# Shaping a nanobody against YbeY

Our target is endoribonuclease YbeY from Frankia alni.

Target sequence: MAVFVANESGANDVDEVRLTALARFVLDAMKVNPLAELSVMLVEEKAMADLHVRYMGEEGPTDVLSFAQDDAFDASWSESVDDDPTTLLGDVVLCPDVARRQAEQAGHSHERELHLLCTHGILHLLGYDHAEPDEEREMWKIQNKLLASWDTAVKAAGGKRPAGGADGADGAGEPGPTAAR

Starting nanobody, numbered sequentially along the chain: EVQLVESGGGLVQPGGSLTLSCAASGFSVSLASLAWYRQAPGKKRELVAGIRMNGRIAYMDSVKGRFTISRDNAKNSVYLQMNSLRAEDTAVYYCATQGYIDGRLETVWGQGTLVTVSS

Modelled complex:
């Protein structure tokens, strides 16, 4: 699986290698097509606020936005690229500055918050939704299970686990109140 | 307010080249998805080339290798370099993006620029 992380945020306190590994772990645990590609973009607050207004009509920055493949113009616009047989899942856009503030409020690390938000963004690209309270609770359950599995895998590997081998999203043990806005 | 203005169309001989420009205002092209569409007389509007916010580019099969889409953040513009033009490329070319208008996410179109490939 190909995960591309681009840091346009100016933040230098983000372990992009571990973020990449987390994203691969989530995709594998969710049984996503091995040929899938994911783009993860780290942006500054101004850029996030611009995206937030432009695509959601809401003022101010947010913590995560997801943009699915075929989201804007035509469901088929990438299908004519025969030289690139990969399936683009979409873009997950994160704002490290917003995540840092949320992590402080939640009482966990900045990296934990980024991993939580990235997992949340990937689940959105996979078609999970939280338009209703029941859907939102299910999404958080899956999210928490994935993060718990990630934590276990990282401890077992001393922080070097590549993707693969995680259980599916059959539920985590505890709710996470710090996901998305 | 999101606006797109195309320019650079004209009359060109088969095998010739043109560069189309799409000047954007009201948003930054640096983190935007933009595309070129074209519409020939009597035909449906079709996607020609697109560039995603992450920089990923796609082309329709018939223009691949001949057309190049690019983005210039300093000029807030997107370009379509068209080489080896054919009669079949004759169309009005439109630049497009998405933006939130009147409570909804809408596709925003420019006015279009005519490209005529004729001997």
């Amino acid at each position: 699986m190909a995960v591309f992380v681009a840091n346009e945020s100016g933040a230098n306190d983000v372990d992009e290698v571990r973020l990449t590994a987390l994203a691969r772990f989530v995709l594998d645990a969710m049984k996503v097509n091995p040929l899938a590609e994911l783009s993860v973009m780290l942006v500054e607050e101004k850029a996030m606020a611009d995206l937030h207004v432009r695509y959601m009509g809401e003022e101010g920055p947010t913590d995560v936005l997801s943009f699915a493949q075929d989201d804007a113009f035509d469901a088929s616009w990438s299908e004519s690229v025969d030289d690139d047989p990969t399936t683009l899942l979409g873009d997950v856009v994160l704002c490290p500055d917003v995540a840092r503030r949320q992590a402080e409020q939640a009482g966990h690390s900045h990296e934990r918050e980024l991993h939580l938000l990235c997992t949340h963004g990937i689940l959105h690209l996979l078609g999970y939704d939280h338009a209703e309270p029941d859907e939102e609770r299910e999404m958080w359950k899956i999210q928490n299970k994935l993060l718990a599995s990630w934590d276990t895998a990282v401890k077992a590997a001393g922080g070097k686990r590549p993707a693969g081998g995680a259980d599916g999203a059959d539920g985590a043990g505890e709710p996470g109140p710090t996901a998305a806005r | 307010e999101v606006q797109l203005v195309e320019s650079g169309g004209g009359l060109v001989q088969p095998g010739g080249s043109l560069t189309l420009s799409c000047a954007a205002s009201g948003f930054s092209v640096s983190l935007a998805s933009l595309a070129w569409y074209r519409q020939a007389p009597g035909k449906k509007r079709e996607l020609v080339a697109g560039i995603r916010m992450n920089g990923r580019i796609a082309y329709m099969d018939s223009v691949k290798g001949r057309f190049t889409i690019s983005r210039d953040n300093a000029k807030n513009s997107v370009y379509l370099q068209m080489n080896s033009l054919r009669a079949e490329d004759t169309a009005v070319y439109y630049c497009a993006t998405q933006g939130y208008i009147d409570g909804r996410l809408e596709t925003v179109w420019g006015q279009g620029t005519l490209v005529t490939v004729s001997s």

Every structure and effect on binding we discuss comes from computational prediction, not from laboratory measurement.

## CDR1, CDR2 and the target's aromatic residues

We begin with L34->F in CDR1, where the leucine only grazes the target's F73 and W77. The design ranks lower. The phenylalanine still hardly reaches F73, the nanobody shifts, and its R52 loses a salt bridge to target D91. The larger ring may disturb how the loops sit.

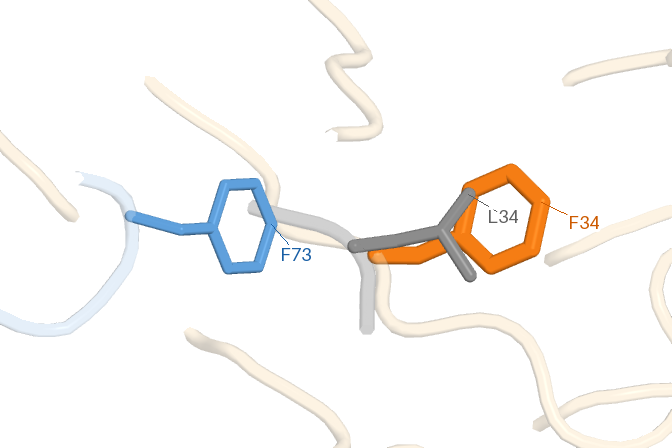
L34->F beside target F73, with the old side chain gray, the new one orange and the target blue. Here and below, any dashes link polar atoms that lie close in one sampled model; the text follows the consensus of the predictions, so the two can differ.

Round two tries R52->Y + M53->L in CDR2. The arginine pairs with target D91 and hydrogen-bonds to the backbone of F67 and A68, while the methionine lies against target M41, Y55 and F67. This ranks higher, and we keep both mutations. Y52 hydrogen-bonds to target Q69 and W77 and touches A72 and F73, and L53 meets target M41, F67 and D91. A ring with a polar tip plausibly suits this mixed surface, though either mutation could be responsible.

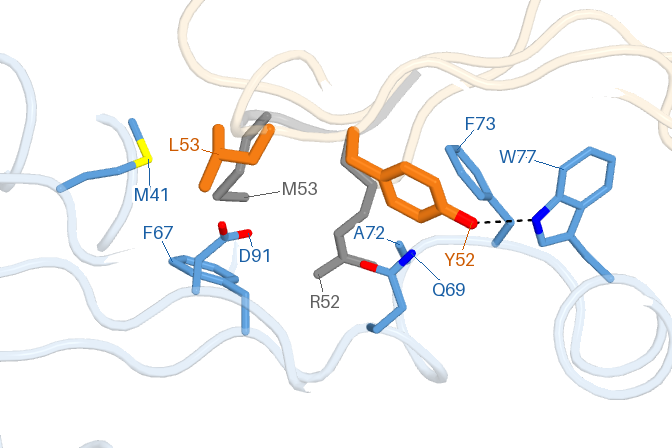
R52->Y + M53->L among target M41, F67, Q69, W77 and D91.

Next comes A35->M + A58->Y, in CDR1 and CDR2, where the alanines rest on target F73 and W77 respectively. The pair is predicted to be severely damaging. No reliable pose emerges, so we can only suspect that there is too little room.

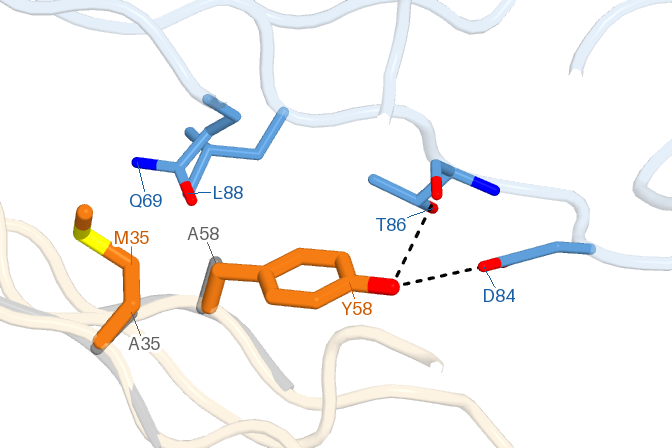
A35->M + A58->Y near target Q69, D84, T86 and L88, with the old binder overlaid on the new pose.

Now consider N54->G + A58->V + Q98->E. In CDR2, N54 touches target S39 and hydrogen-bonds to D91, and A58 touches target W77. In CDR3, Q98 makes a backbone hydrogen bond to target R54. The ranking is essentially unchanged, and we keep none of them. G54 bonds to target D91 through its backbone, while V58 and E98 retain their old partners, which may explain the tie.

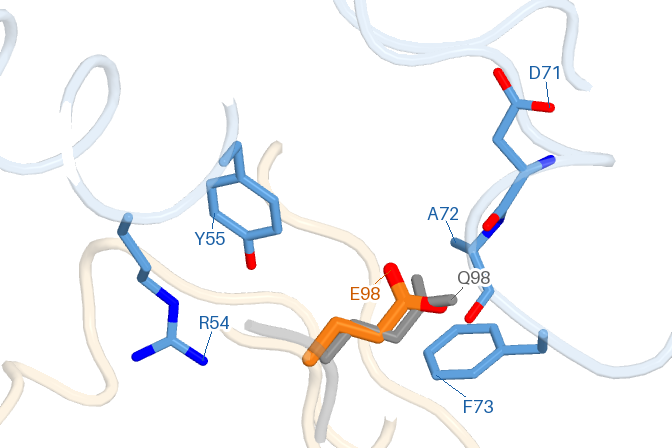
Q98->E with target R54, Y55, A72 and F73.

## CDR1 and the helix around target L51

Round five makes F27->A + L31->M + A32->N, all in CDR1. F27 leans on target R54, L31 on target A47 and L51, and A32 just brushes target R54 and Y55. The result ranks far lower, with no dependable placement. Lost packing or crowding against the helix could be the cause.

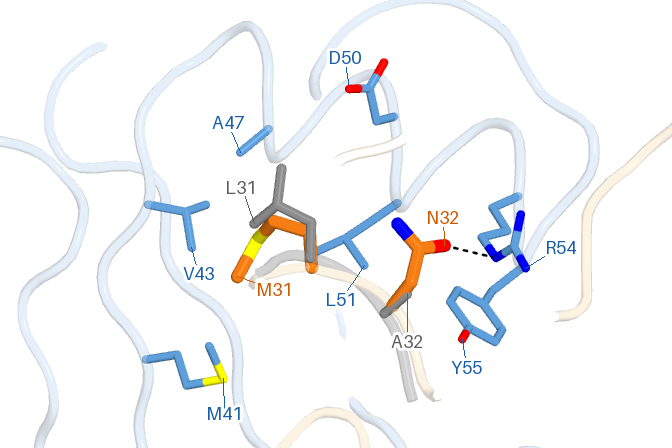
L31->M + A32->N facing target A47, L51, R54 and Y55.

What about L31->K + A58->I? The leucine covers target A47 and L51, and the alanine meets target W77. This is predicted to be strongly damaging, and the pose is again uncertain. A charge on a hydrophobic patch could be costly, but so could the bulkier isoleucine.

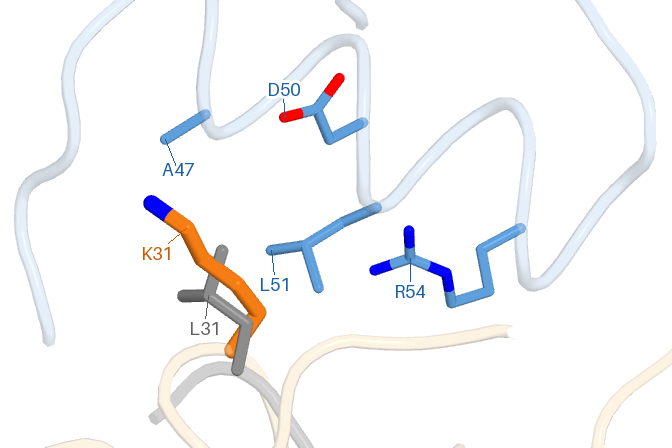
L31->K beside target A47, D50, L51 and R54.

## CDR3 and the surface around target F73

Round seven combines N54->G + Q98->E + T107->I. N54 hydrogen-bonds to target D91 and Q98 to target R54, while T107 in CDR3 has no lasting partner. The design ranks higher, and all three go forward. G54 holds target D91 by its backbone, E98 bonds to the backbone of target F73, and I107 settles against target F73 and D74. The first two mutations also appeared in the round four tie, so the isoleucine's added packing is a likely contributor, though it is never tested alone.

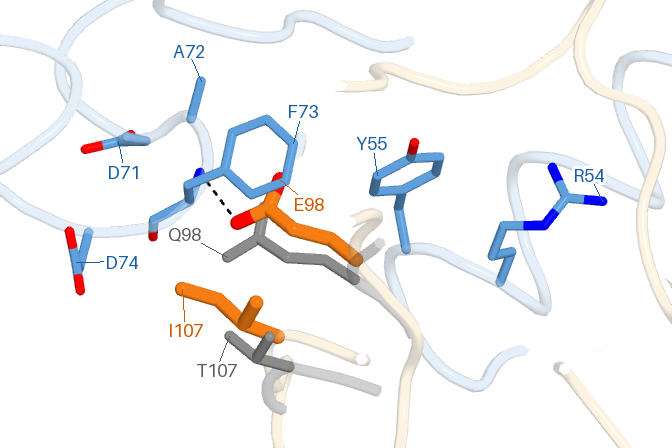
Q98->E + T107->I with target A72, F73 and D74.

From there we try A58->F + T97->V + L105->D. A58 now touches target V81; in CDR3, T97 skims target F73 and L105 lies on target Y55. This ranks far below the best design so far and yields no trustworthy pose. An oversized ring at 58 and a charge replacing hydrophobic contact at 105 are both plausible causes.

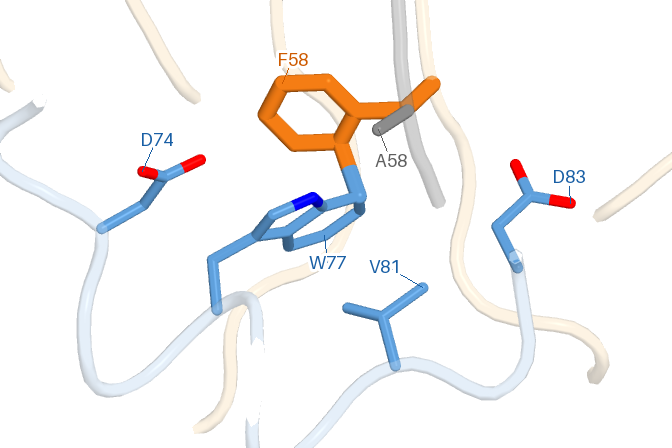
A58->F near target D74, W77, V81 and D83.

Round nine restores three starting residues, L53->M + G54->N + E98->Q. L53 sits among target M41, L51, F67 and D91, while G54 bonds to target D91 and E98 to target F73. The combination is predicted to be highly damaging. M53 keeps only target M41 and F67, N54 bonds to target S39, and Q98 to the backbone of target D71 and A72. Binder S33 also loses its bond to target Y55, so the cost may be spread across the loops.

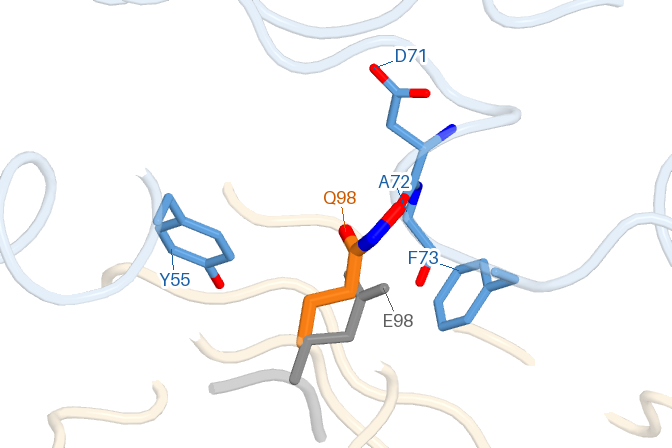
E98->Q beside target Y55, D71, A72 and F73.

## CDR2, target W77 and the neighbouring strands

We turn to Y52->L + E106->Q. The tyrosine hydrogen-bonds to target Q69 and W77, whereas E106 in CDR3 makes no consistent contact. The design ranks much lower. L52 still touches target Q69, W77 and L88, and Q106 stays unengaged. Leucine's side chain cannot hydrogen-bond, which suggests that packing alone is insufficient at 52.

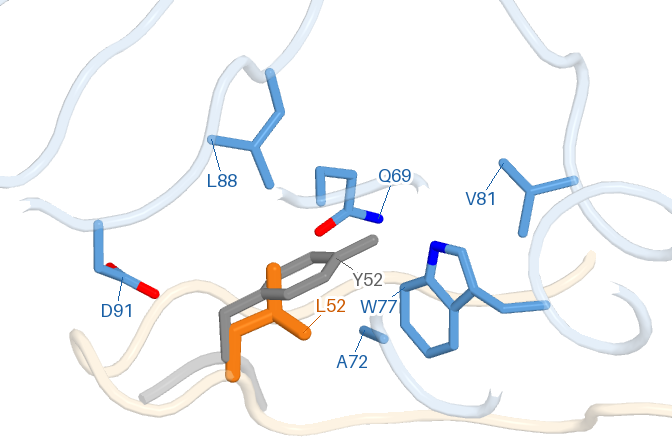
Y52->L among target Q69, W77 and L88.

Round eleven brings A58->V + G99->D. The alanine contacts target V81, and G99 in CDR3 scarcely reaches target R54. The pair is predicted to be advantageous, and we carry it forward. V58 spans target W77 and V81, while D99 remains at the margin. Valine may fill a small gap, and binder D61 also moves clear of the like-charged target D83.

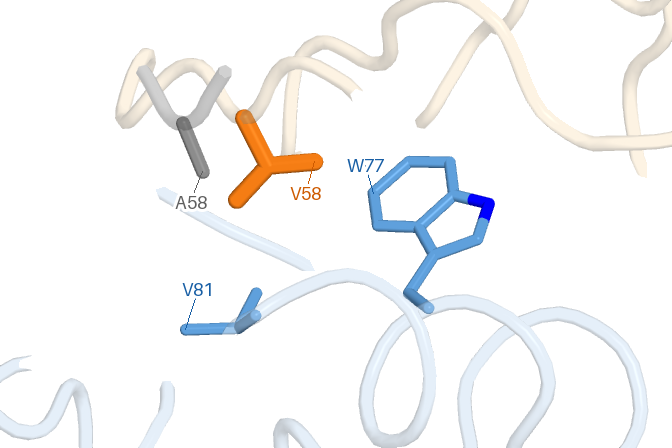
A58->V with target W77 and V81.

Next is S33->N + G54->N. S33 in CDR1 makes a backbone hydrogen bond to target Y55, and G54 now only brushes target S39, M41 and D91. This ranks far lower. Yet N33 keeps that bond and touches target F73, and N54 bonds to target S39 and D91. Although Y52 leaves target L88, the contacts do not explain so large a drop.

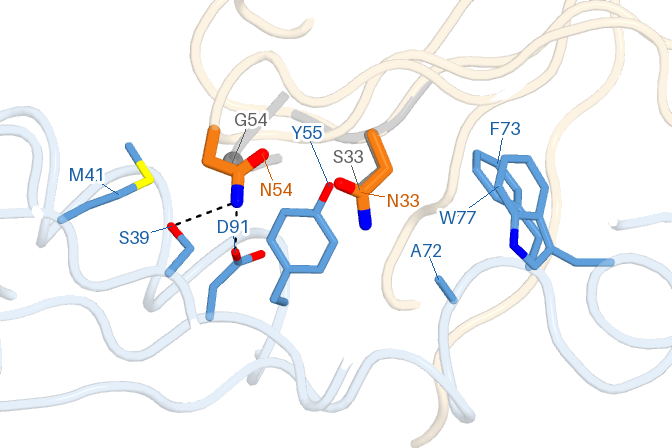
S33->N + G54->N with target S39, Y55, F73 and D91.

In round thirteen we have Y52->R + E98->Q. The tyrosine bonds to target Q69 and lies against W77 and L88; the glutamate bonds to the backbone of target F73. The change is predicted to be tolerated, ranking about the same, and is not kept. R52 bonds to the target backbone from F67 to Q69 and pairs with D91, while Q98 bonds to the backbone of target D71. One polar network apparently substitutes for another.

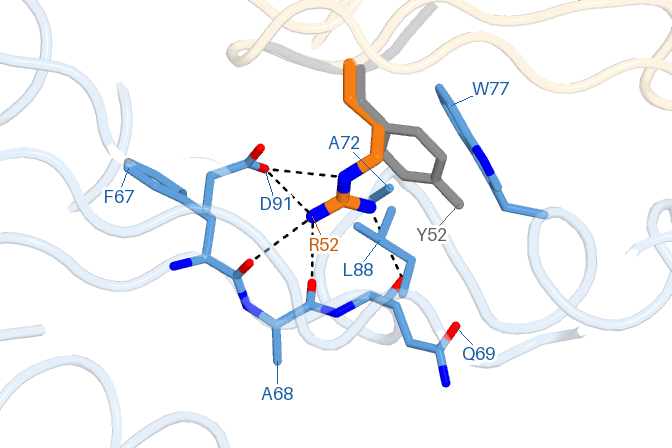
Y52->R among target F67, A68, Q69, W77 and D91.

Now take L31->V + G54->N, with the leucine on target A47 and L51 and the glycine lightly touching the target's strands. The prediction is that this is very damaging. V31 keeps both partners and N54 bonds to target D91, but S33 loses its bond to target Y55 and L53 leaves target M41. Perhaps the mutations unsettle their neighbours.

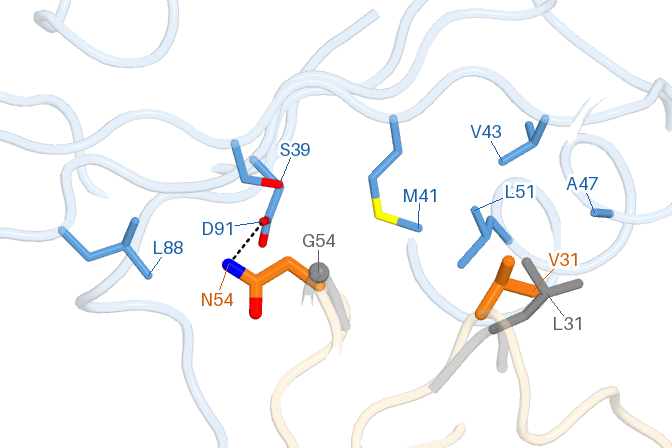
L31->V + G54->N with target S39, A47, L51 and D91.

Round fifteen tests L53->M + R56->I in CDR2. L53 nestles against target M41, L51 and F67, and R56 forms a salt bridge with target E37. The design ranks far lower. M53 adds target Y55 and I56 touches target F4, E37 and L88, but the salt bridge disappears and the nanobody shifts. The extra packing probably cannot make up for those changes.

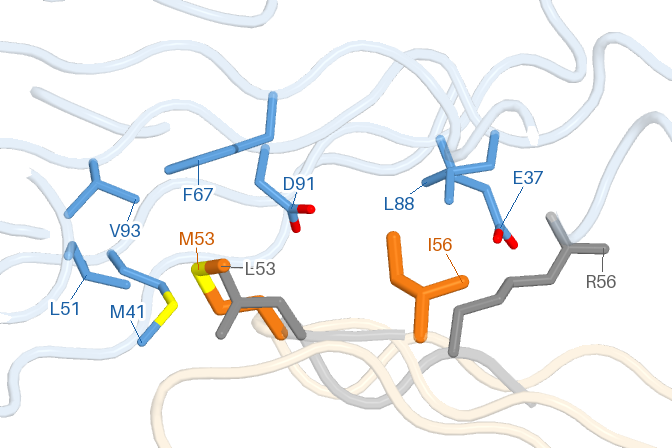
L53->M + R56->I near target E37, M41, F67 and L88.

Then comes S33->P + G54->N, replacing the serine that bonds to target Y55 and the glycine beside target S39, M41 and D91. This is predicted to be severely damaging. P33 rests on target F73 and N54 bonds to target S39, but the Y55 bond is gone. Proline's rigid backbone, which lacks an amide hydrogen, may be at fault, although every round restoring N54 has fallen sharply.

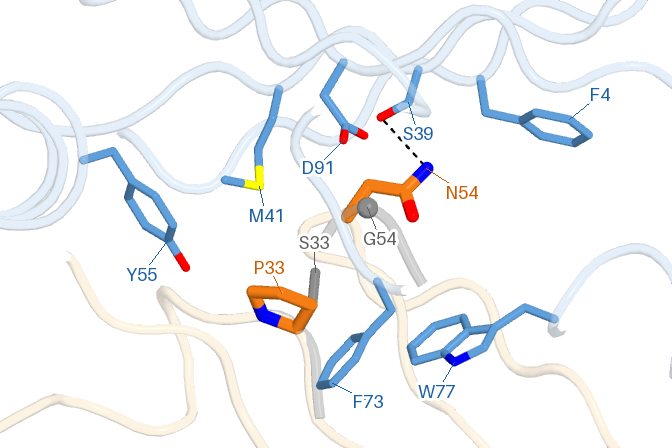
S33->P + G54->N with target S39, Y55, F73 and D91.

Round seventeen is a single mutation, I57->T, at a CDR2 position with no stable target contact. It ranks higher, and we keep it. The threonine has no steady partner either, but in the framework Y37 gains a hydrogen bond to target D74, and L47 a backbone bond to target S76. The effect seems indirect, perhaps through the way CDR2 sits.

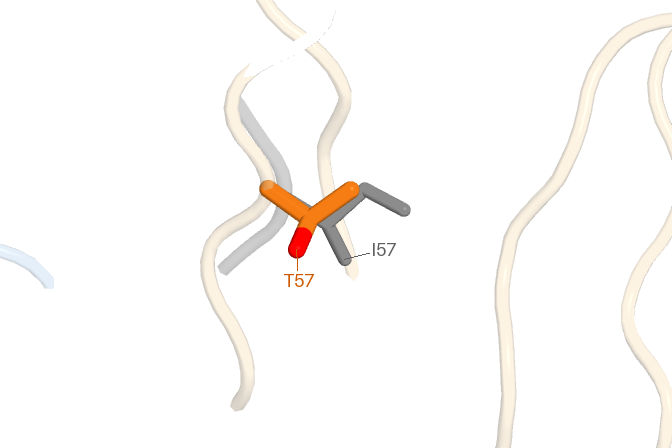
I57->T, with no target residue close enough to draw.

We move to L53->M + E98->R. The leucine touches target M41, L51, F67 and D91, and the glutamate both touches target F73 and bonds to its backbone. The result ranks lower. M53 trades target D91 for Y55, and R98 bonds to the backbone of target D71 and F73 without the earlier packing. Binder S33 loses its bond to target Y55, so the longer side chains may displace nearby contacts.

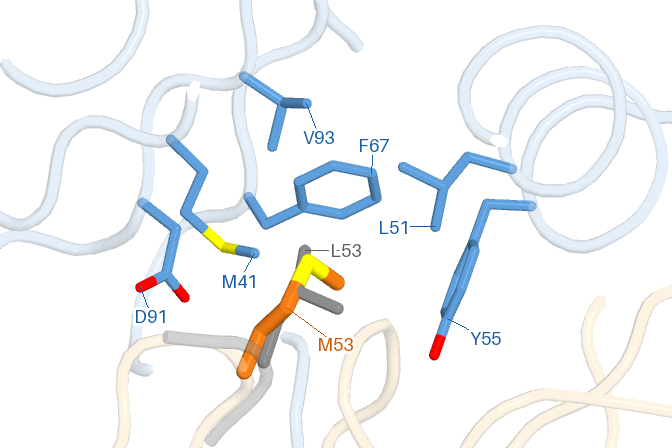
L53->M among target M41, L51, Y55 and F67.

## The interface as a whole

The best design overall comes from round seventeen. It carries R52->Y + M53->L + N54->G + I57->T + A58->V + Q98->E + G99->D + T107->I, ranks far higher than the start, and has a confidently predicted interface.

Final sequence: EVQLVESGGGLVQPGGSLTLSCAASGFSVSLASLAWYRQAPGKKRELVAGIYLGGRTVYMDSVKGRFTISRDNAKNSVYLQMNSLRAEDTAVYYCATEDYIDGRLEIVWGQGTLVTVSS

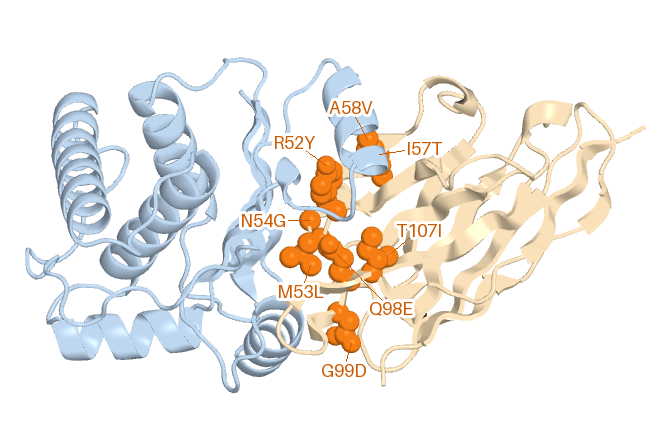
The final complex, with the target pale blue, the binder pale orange and side chains that differ from the start as orange spheres.

So what does this target want? In CDR2, the predictions favor a side chain at 52 that both packs and hydrogen-bonds, such as tyrosine or arginine. They also favor leucine at 53 against target M41 and F67, glycine at 54, arginine at 56 opposite target E37, threonine at 57, and a compact valine at 58 by target W77 and V81.

Around target F73, they favor a polar residue at 98 and a hydrophobic one at 107. Along the helix from target A47 to M56, the binder retains F27, L31, Y100 and L105 for packing, and S33 for a backbone bond.

The predictions disfavor anything larger than valine at 58, added bulk at 34 or 35, replacing L31, and returning to M53 or N54. Most of those mutations came in combinations, so individual blame remains an inference. Several added local contacts and still ranked lower, so a new contact is worth judging alongside what the rest of the interface gives up.